# Mutating a nanobody against a Bacillales glyoxalase-family protein

The target is a glyoxalase/bleomycin resistance protein/dioxygenase from Bacillales, possibly one domain of it: MPKLCVISIYVSDLELAKQFYCGKLGFEVSREYDANTVSLKHEDIPIVLYQVEQPTRADYPQQAQVVLGLETDNLAGTIAELAAQGIEAIYDSPQPCPPGAYNAFRDPFGNVIELLEFSKKLSGQ

The starting binder is a nanobody of 122 residues: DVQLVESGGGSVQAGGSLRLSCAASGRISSIYFMAWFRQAPGKEREFVVAIYWKDGGASYADSVKGRFTISVDNAKDTVYLQMNSLKPEDTAVYYCAALVKDEETGKKSIYWGLGTQVTVSS

This is the structural model for those sequences.
Amino acid sequence: MPKLCVISIYVSDLELAKQFYCGKLGFEVSREYDANTVSLKHEDIPIVLYQVEQPTRADYPQQAQVVLGLETDNLAGTIAELAAQGIEAIYDSPQPCPPGAYNAFRDPFGNVIELLEFSKKLSGQ
Amino acid sequence: DVQLVESGGGSVQAGGSLRLSCAASGRISSIYFMAWFRQAPGKEREFVVAIYWKDGGASYADSVKGRFTISVDNAKDTVYLQMNSLKPEDTAVYYCAALVKDEETGKKSIYWGLGTQVTVSS
Repeated sequence: MPKLCVISIYVSDLELAKQFYCGKLGFEVSREYDANTVSLKHEDIPIVLYQVEQPTRADYPQQAQVVLGLETDNLAGTIAELAAQGIEAIYDSPQPCPPGAYNAFRDPFGNVIELLEFSKKLSGQ
Repeated sequence: DVQLVESGGGSVQAGGSLRLSCAASGRISSIYFMAWFRQAPGKEREFVVAIYWKDGGASYADSVKGRFTISVDNAKDTVYLQMNSLKPEDTAVYYCAALVKDEETGKKSIYWGLGTQVTVSS
């Protein structure tokens, strides 16, 4: 079975994408391969920003698409930090998902990223 | 259109307690959660706690869990942060924040208070 090795995010403006993913979300550039391709450091799976002509028009969540999920230790805190950067959460409140909760936001190109907080065991752990 | 005023900051010895207040005014019917952040000198602002306005669900940063408690008084449009077992590393300016959704447009905005100083001496 092939192994997951990379996540590619297609963007329509690579410099704006770097401002968003690095400047606002705190990713670090790993390598600039060419004018259309930059990789970001990520502990487990590298993330690549790849420049194309057009942003996506996929309608989240009504249209089928692959959605990147990022884990957060504190969903409310991450949503508040994103709001301080001018990034709106898609949902007004945490959405349930086993075993936890999620929300989502859009990059400037229409790509959706989900933020997930998994339920912790009882506080005595 | 929302104004936030923090109060209750001050100086306390390690192990002591303080209670912060954040009074909201203006178009407060559209607040969907409130949060506290803090910033120590030379450090970036960090999340402390948030509470969802409708159901009172609260979420705490690990560094304060078990020591800090957030609550809401809807009659006074005020959020309280009870801070117990204070440590020198809790020394910071504490900022109140409110996330507001305009029910007509759906636009979400964040509003900040001016902050209140908390100093914990060893």

The site combines a helical face of the target, from Ala76 to Ala84, with loop residues Asn74 and Glu88 through Pro94. The nanobody meets it with framework residues and all three binding loops, CDR1 to CDR3. Numbering is sequential along each chain and follows no antibody scheme.

All structures and outcomes here are computed predictions, with nothing measured experimentally. Each mutant is made from, and compared with, the incumbent, meaning the best design so far.

## Y52I

Can isoleucine replace Tyr52 in CDR2, which rests on the target's Pro94?

The mutation is predicted to be strongly deleterious. The mutant has no reliably modelled position on the target. Aromatic rings often stack well against proline, so losing that pairing may be the cause.

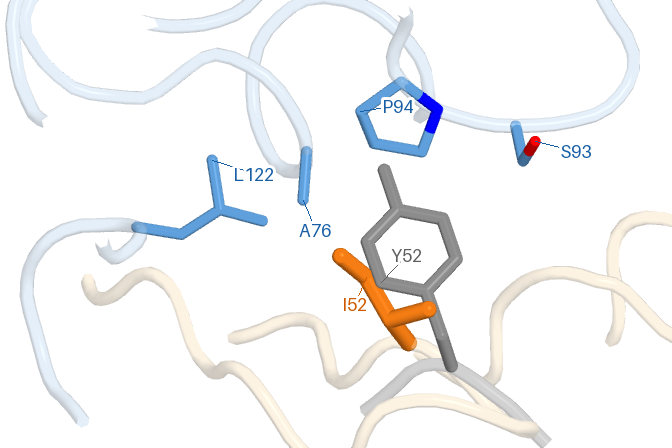
Y52I is shown with the old side chain in gray, the new one in orange, and target residues, including Ala76 and Pro94, in blue. Each close-up shows one of several predicted models, with close polar atoms joined by dashes; only those that persist from model to model count as bonds in the text.

## F33L

What happens when CDR1's Phe33, packed against the target's Ala80, becomes leucine?

This is predicted to be beneficial, and the mutant becomes the incumbent. Leu33 only grazes target Ala76, Ile79 and Ala80, but binder Ala50 now meets target Ala76, and binder Phe47 trades target Asn74 for Ala80 and Glu81. The smaller side chain may let its neighbours settle against the helix.

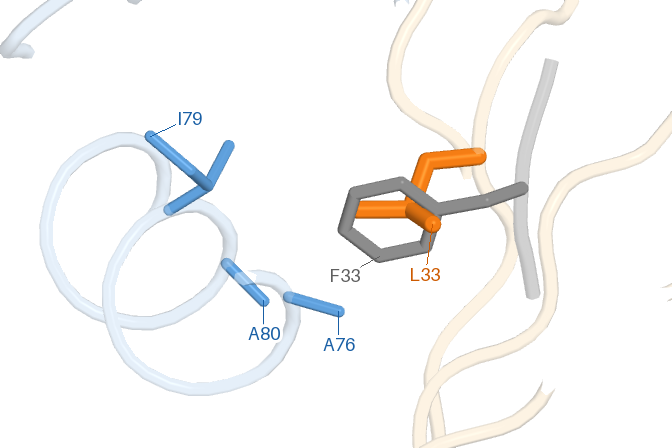
F33L is shown beside target Ala76, Ile79 and Ala80.

## Y52T

Binder Tyr52 now lies against the target's Ala76 and Pro94. How does threonine fare there?

It is predicted to be very harmful. Thr52 keeps no lasting contact with the target, probably because it is too short to span the gap the ring fills.

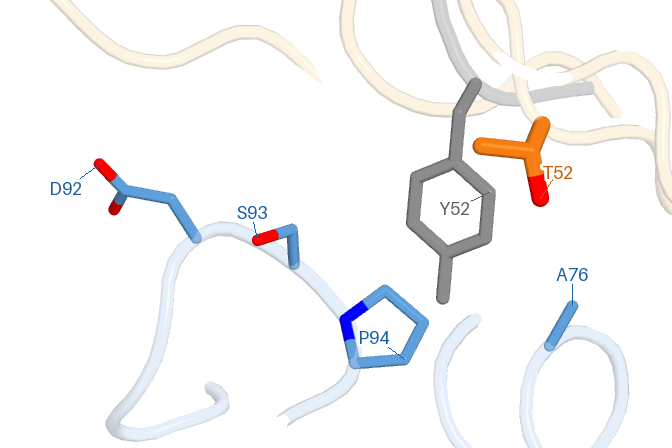
Y52T appears with target Ala76, Asp92, Ser93 and Pro94.

## Y52D/S59I

What if binder Tyr52, on target Ala76 and Pro94, becomes aspartate, while binder Ser59, brushing target Asn74 and Ala76, becomes isoleucine?

The pair is predicted to be severely deleterious, and no dependable complex emerges. Putting a charge against nonpolar partners is a plausible cost, though the two mutations cannot be separated.

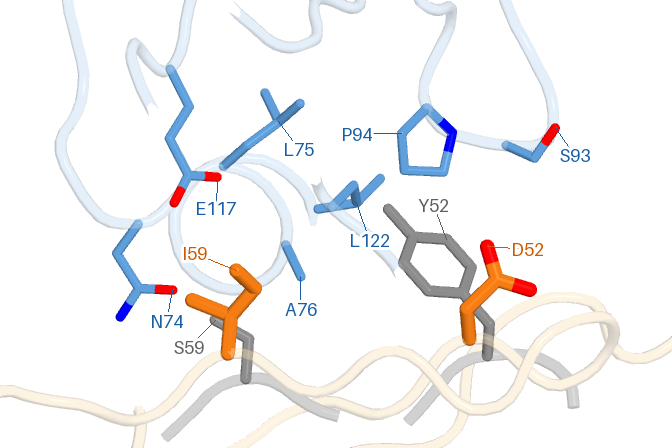
Y52D/S59I is drawn with target residues including Asn74, Ala76 and Pro94.

## Y32T/L99F

Tyr32 in CDR1 leans on target Asp92, and Leu99 in CDR3 on target Ile79 and Ala83. What do threonine and phenylalanine do in their places?

Together they are predicted to be very harmful. The nanobody's placement becomes uncertain. Threonine may fall short of the target loop, phenylalanine may crowd the helix, or both.

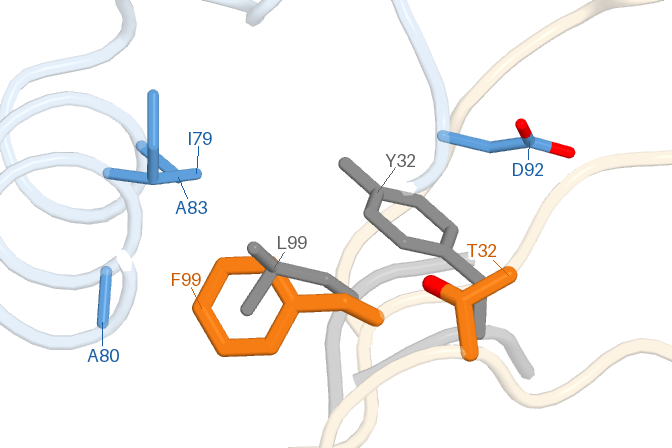
Y32T/L99F is shown near target Ile79, Ala80, Ala83 and Asp92.

## A50Y

How does the design respond to tyrosine in place of CDR2's Ala50, which touches target Ala76?

This single mutation is predicted to be strongly deleterious, leaving no trustworthy docked arrangement. Two alanines in contact leave little space between the backbones, so a large ring probably cannot fit.

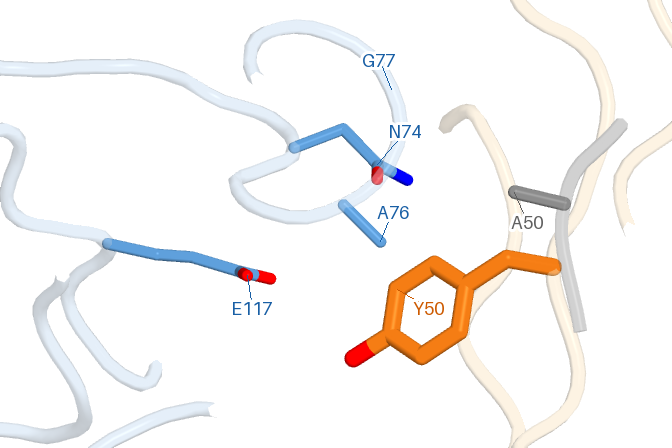
A50Y appears with target Asn74, Ala76, Gly77 and Glu117.

## M34V/K108R

CDR1's Met34 has no stable target contact. CDR3's Lys108 lies along target Glu88 and Ala89 and hydrogen-bonds to the backbone of Ala89, Ile90 and Tyr91. What follows from making them valine and arginine?

The combination is predicted to be helpful, and both mutations enter the incumbent. Val34 stays off the target, while Arg108 keeps the Glu88 packing and the bonds to Ala89 and Ile90. With no contact gained, the interface does not explain the improvement, and neither mutation can claim it alone.

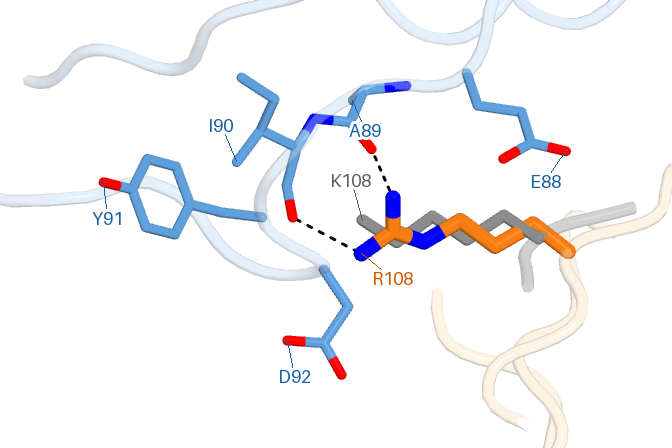
K108R is shown along target residues Glu88 to Asp92.

## V100I/S109Y/I110L

Within CDR3, Val100 and Ser109 make no steady target contact, while Ile110 covers target Ala83 and Ala84. What comes of isoleucine, tyrosine and leucine, respectively?

The set is predicted to be highly deleterious. Leu110 keeps the same partners and the other two gain none. Binder Arg108 adds salt bridges to target Glu88 and Asp92, and binder Phe47 regains target Asn74, but binder Leu99 leaves target Ala83. A shifted CDR3 may cost more in helix packing than the salt bridges return.

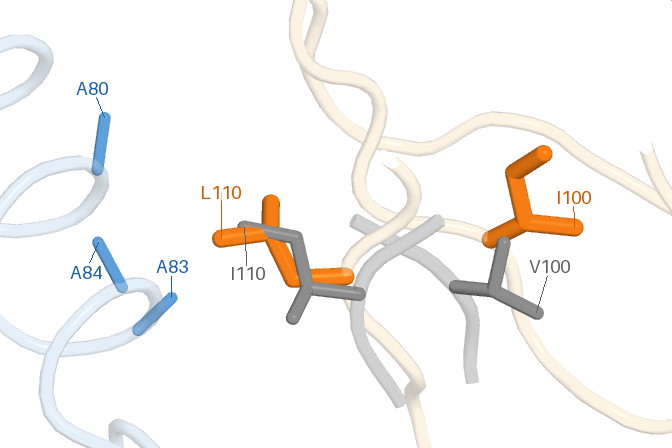
V100I and I110L are drawn with target Ala80, Ala83 and Ala84.

## Y32T/Y52R/K101N

Binder Tyr32 rests on target Asp92, which binder Lys101 only skims, and binder Tyr52 spans target Ala76 and Pro94. What if the tyrosines become Thr32 and Arg52, and the lysine asparagine?

These mutations are predicted to be very harmful, with no reliable binding geometry. Removing both rings that face the target loop is a likely contributor.

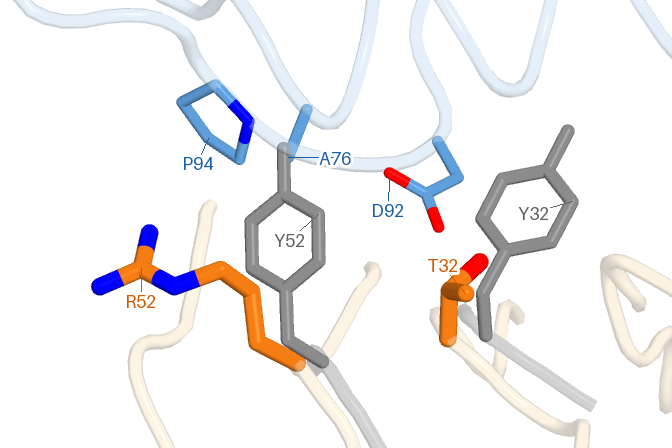
Y32T and Y52R appear beside target Ala76, Asp92 and Pro94.

## L99D/K101R

Binder Leu99 sits on target Ala83, and binder Lys101 lightly touches target Asp92. How do aspartate and arginine compare?

Jointly they are predicted to be severely deleterious. The complex cannot be modelled with confidence. Burying a carboxylate against a nonpolar helix face is usually costly, making L99D the likelier cause, although it is not tested alone.

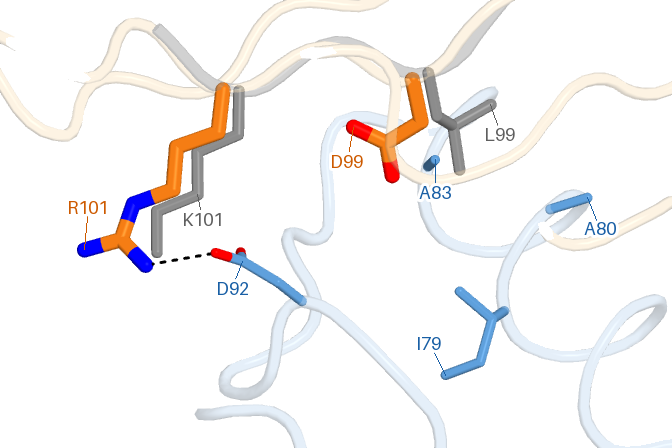
L99D/K101R is shown with target Ile79, Ala80, Ala83 and Asp92.

## L33D/A50G

What happens if binder Leu33, grazing target Ala76, Ile79 and Ala80, becomes aspartate, and binder Ala50, against target Ala76, becomes glycine?

The change is predicted to be strongly harmful, and the nanobody finds no convincing placement. Aspartate brings charge to a hydrophobic patch and glycine removes a packing methyl group; either could be responsible.

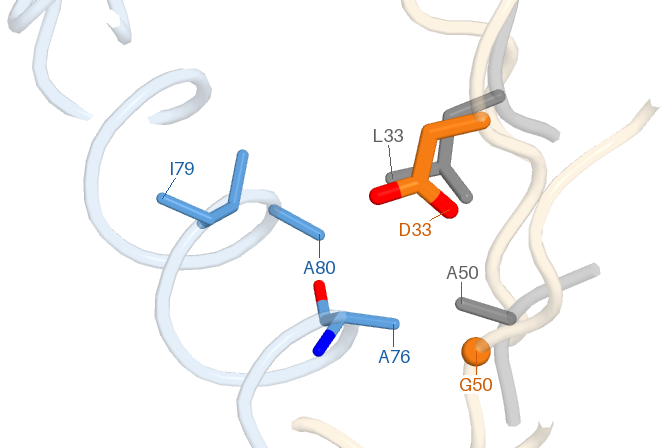
L33D/A50G is drawn near target Ala76, Ile79 and Ala80.

## Y52S/S59R

Can serine replace binder Tyr52, on target Ala76 and Pro94, while arginine replaces binder Ser59, just touching target Asn74 and Ala76?

This pairing is predicted to be highly deleterious. No dependable contacts can be read from the model. The single mutants at position 52 suggest that losing tyrosine would suffice, leaving arginine's effect unknown.

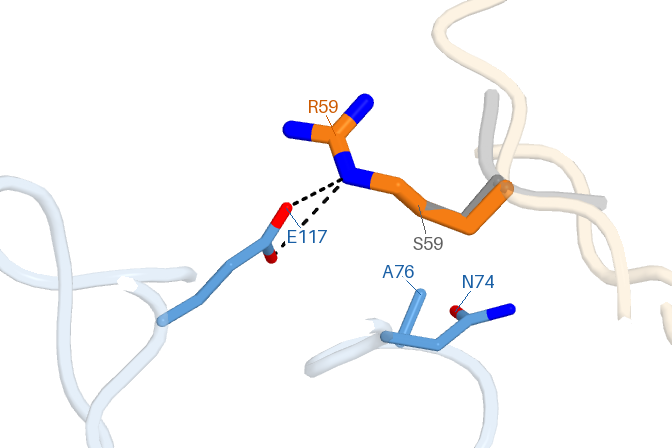
S59R appears with target Asn74, Ala76 and Glu117.

## Y32T/S59D

What about threonine for binder Tyr32, which contacts target Asp92, with aspartate for binder Ser59, at the edge of target Asn74 and Ala76?

The two are predicted to be very harmful. Thr32 hardly reaches Asp92, and Asp59 packs against Asn74 and Ala76 but lies near the target's negative Glu117. Binder Phe47 exchanges target Ala80 for Asn74. Repulsion and lost packing may outweigh new salt bridges from binder Lys101 and Arg108 to target Asp92.

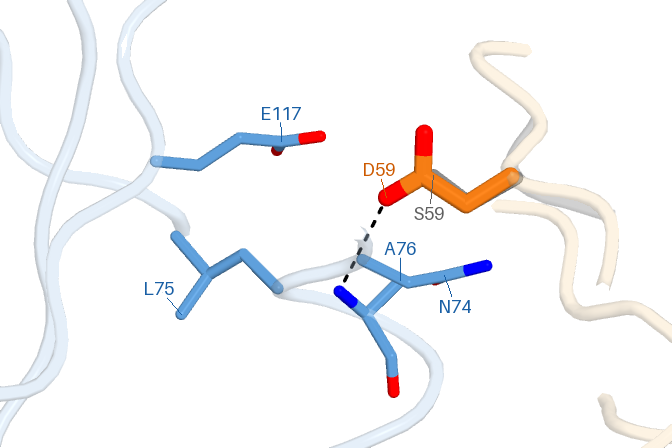
S59D is shown among target Asn74, Leu75, Ala76 and Glu117.

## V34M/D55S/A58P

None of the binder's Val34, Asp55 and Ala58 steadily touches the target. Does it matter if they become methionine, serine and proline?

The trio is predicted to be deleterious, though less drastically than the preceding mutant. The new residues also stay off the target, so contacts offer no explanation; an effect on loop shape is possible.

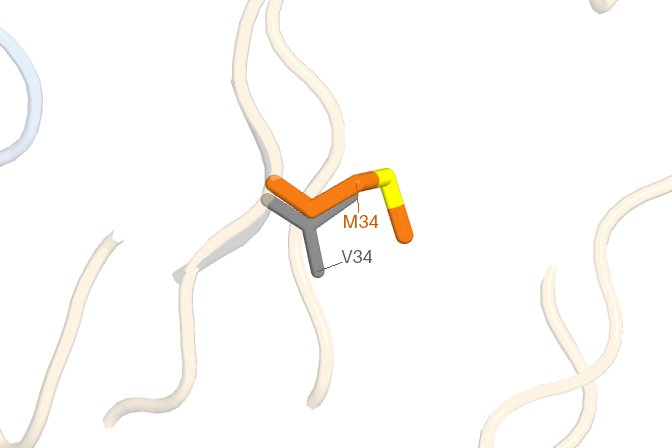
V34M is shown with no target residue close enough to draw.

## Y32H/L33I/Y52M

Binder Tyr32 meets target Asp92, binder Leu33 skims the target helix, and binder Tyr52 covers target Ala76 and Pro94. How do histidine, isoleucine and methionine serve instead?

Their combined effect is predicted to be severely harmful, and the docking becomes uncertain. Methionine may be a poor substitute for a flat ring against proline, but the other mutations could also contribute.

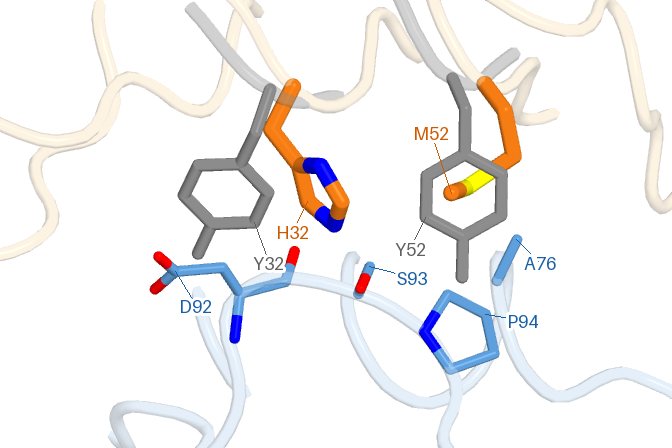
Y32H and Y52M are drawn with target Ala76, Asp92, Ser93 and Pro94.

## I28T/G57E/K101R

Binder Ile28 and Gly57 lack stable target contacts, and binder Lys101 just reaches target Asp92. What results from threonine, glutamate and arginine, respectively?

The result is predicted to be beneficial, and all three pass into the incumbent. Thr28 and Glu57 remain off the target. Arg101 packs against Asp92 and forms a salt bridge with it, and binder Arg108 gains one too. Arginine's broad guanidinium group pairs well with carboxylates, a plausible explanation, although K101R is not isolated.

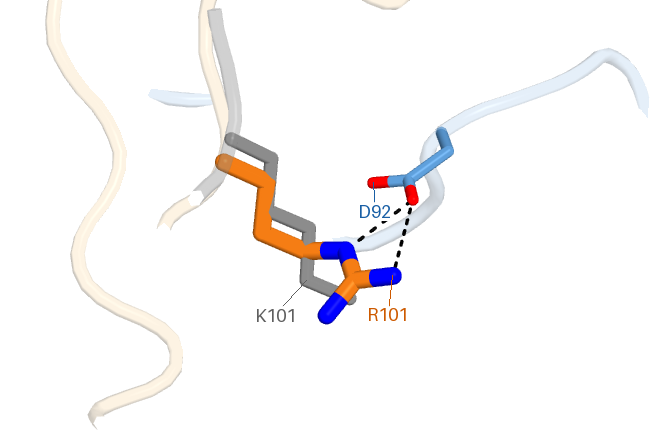
K101R appears beside target Asp92.

## A58P

What does proline alone do at CDR2's Ala58, which has no lasting target contact?

It is predicted to be harmful. Pro58 makes no steady contact either, although binder Leu33 gains packing against target Ala76. Proline restricts the backbone and removes an amide hydrogen, which may distort CDR2 both here and in V34M/D55S/A58P.

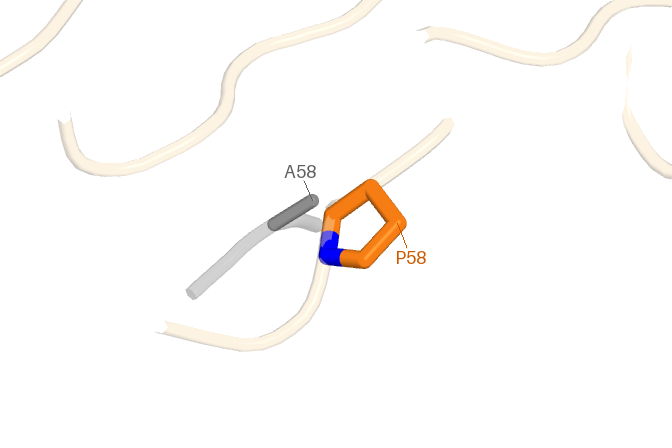
A58P is shown without target residues, none being near enough to draw.

## Y52Q/R101P/R108K

Binder Tyr52 rests on target Ala76 and Pro94. Binder Arg101 and Arg108 both pair with target Asp92, and Arg108 also touches target Glu88 and bonds to the backbone of Ala89 and Ile90. What if the three become glutamine, proline and lysine?

This is predicted to be strongly deleterious. Gln52 keeps only Pro94, and Pro101 touches Asp92 without a salt bridge. Lys108 retains its salt bridge and widens its contacts, while binder Tyr32 adds target Ser93 and Pro94. These gains apparently cannot offset the lost ring and charge, and proline may also strain CDR3.

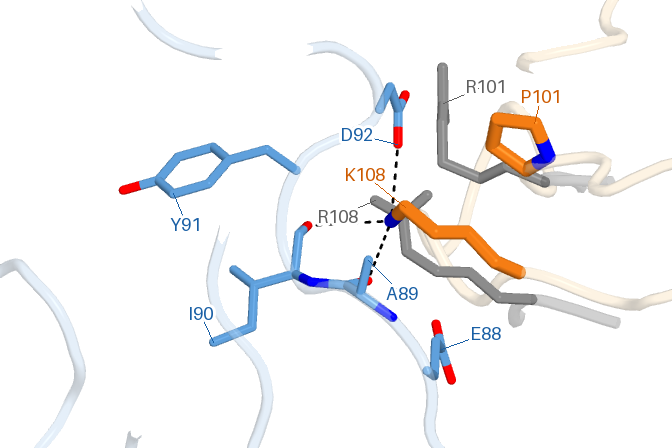
R101P and R108K are drawn along target Glu88 to Asp92.

## I28T/F33L/M34V/G57E/K101R/K108R

The last incumbent is the best design overall, predicted to be far better than the start and with a confidently modelled interface: DVQLVESGGGSVQAGGSLRLSCAASGRTSSIYLVAWFRQAPGKEREFVVAIYWKDGEASYADSVKGRFTISVDNAKDTVYLQMNSLKPEDTAVYYCAALVRDEETGKRSIYWGLGTQVTVSS

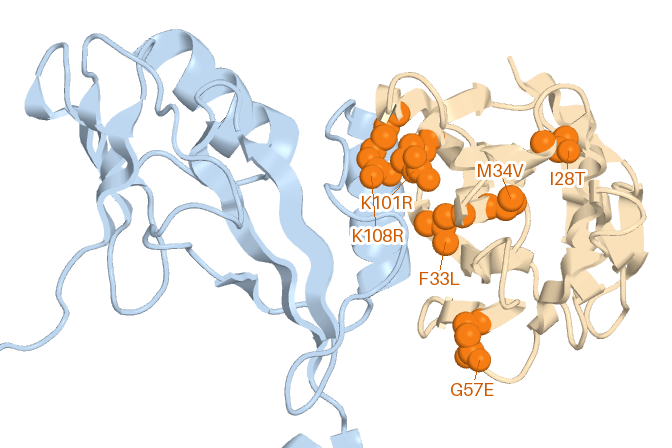
The whole final complex shows the target in pale blue and the binder in pale orange, with side chains that differ from the start as orange spheres.

## What this target wants from a binder

Against the target's alanine-rich helix, the predictions favor nonpolar side chains of matched size. The binder's framework aromatics Phe37, Phe47 and Trp112 cover this face, while binder Leu99 and Ile110 meet target Ala83. Leucine is favored over phenylalanine at binder position 33, and alanine over tyrosine at 50. Nearby, binder Tyr60 makes a backbone hydrogen bond with target Asn74.

Along the target loop, the predictions favor aromatic rings and positive charge. Binder Tyr52, spanning target Ala76 and Pro94, has the clearest support, since every mutant replacing it fares far worse. Binder Tyr32 on target Asp92 also seems worth keeping, though it is never mutated alone. Arginines at binder positions 101 and 108 pair with that aspartate, and the latter also bonds to the loop's backbone; each arrives alongside other mutations, so its own share is uncertain.

The predictions disfavor proline at binder position 58 and, on evidence from combined mutations only, aspartate at 33 or 99 against the helix or at 59 near target Glu117. They also caution against giving up packing for extra salt bridges, since the mutants that make this exchange are predicted to be much worse.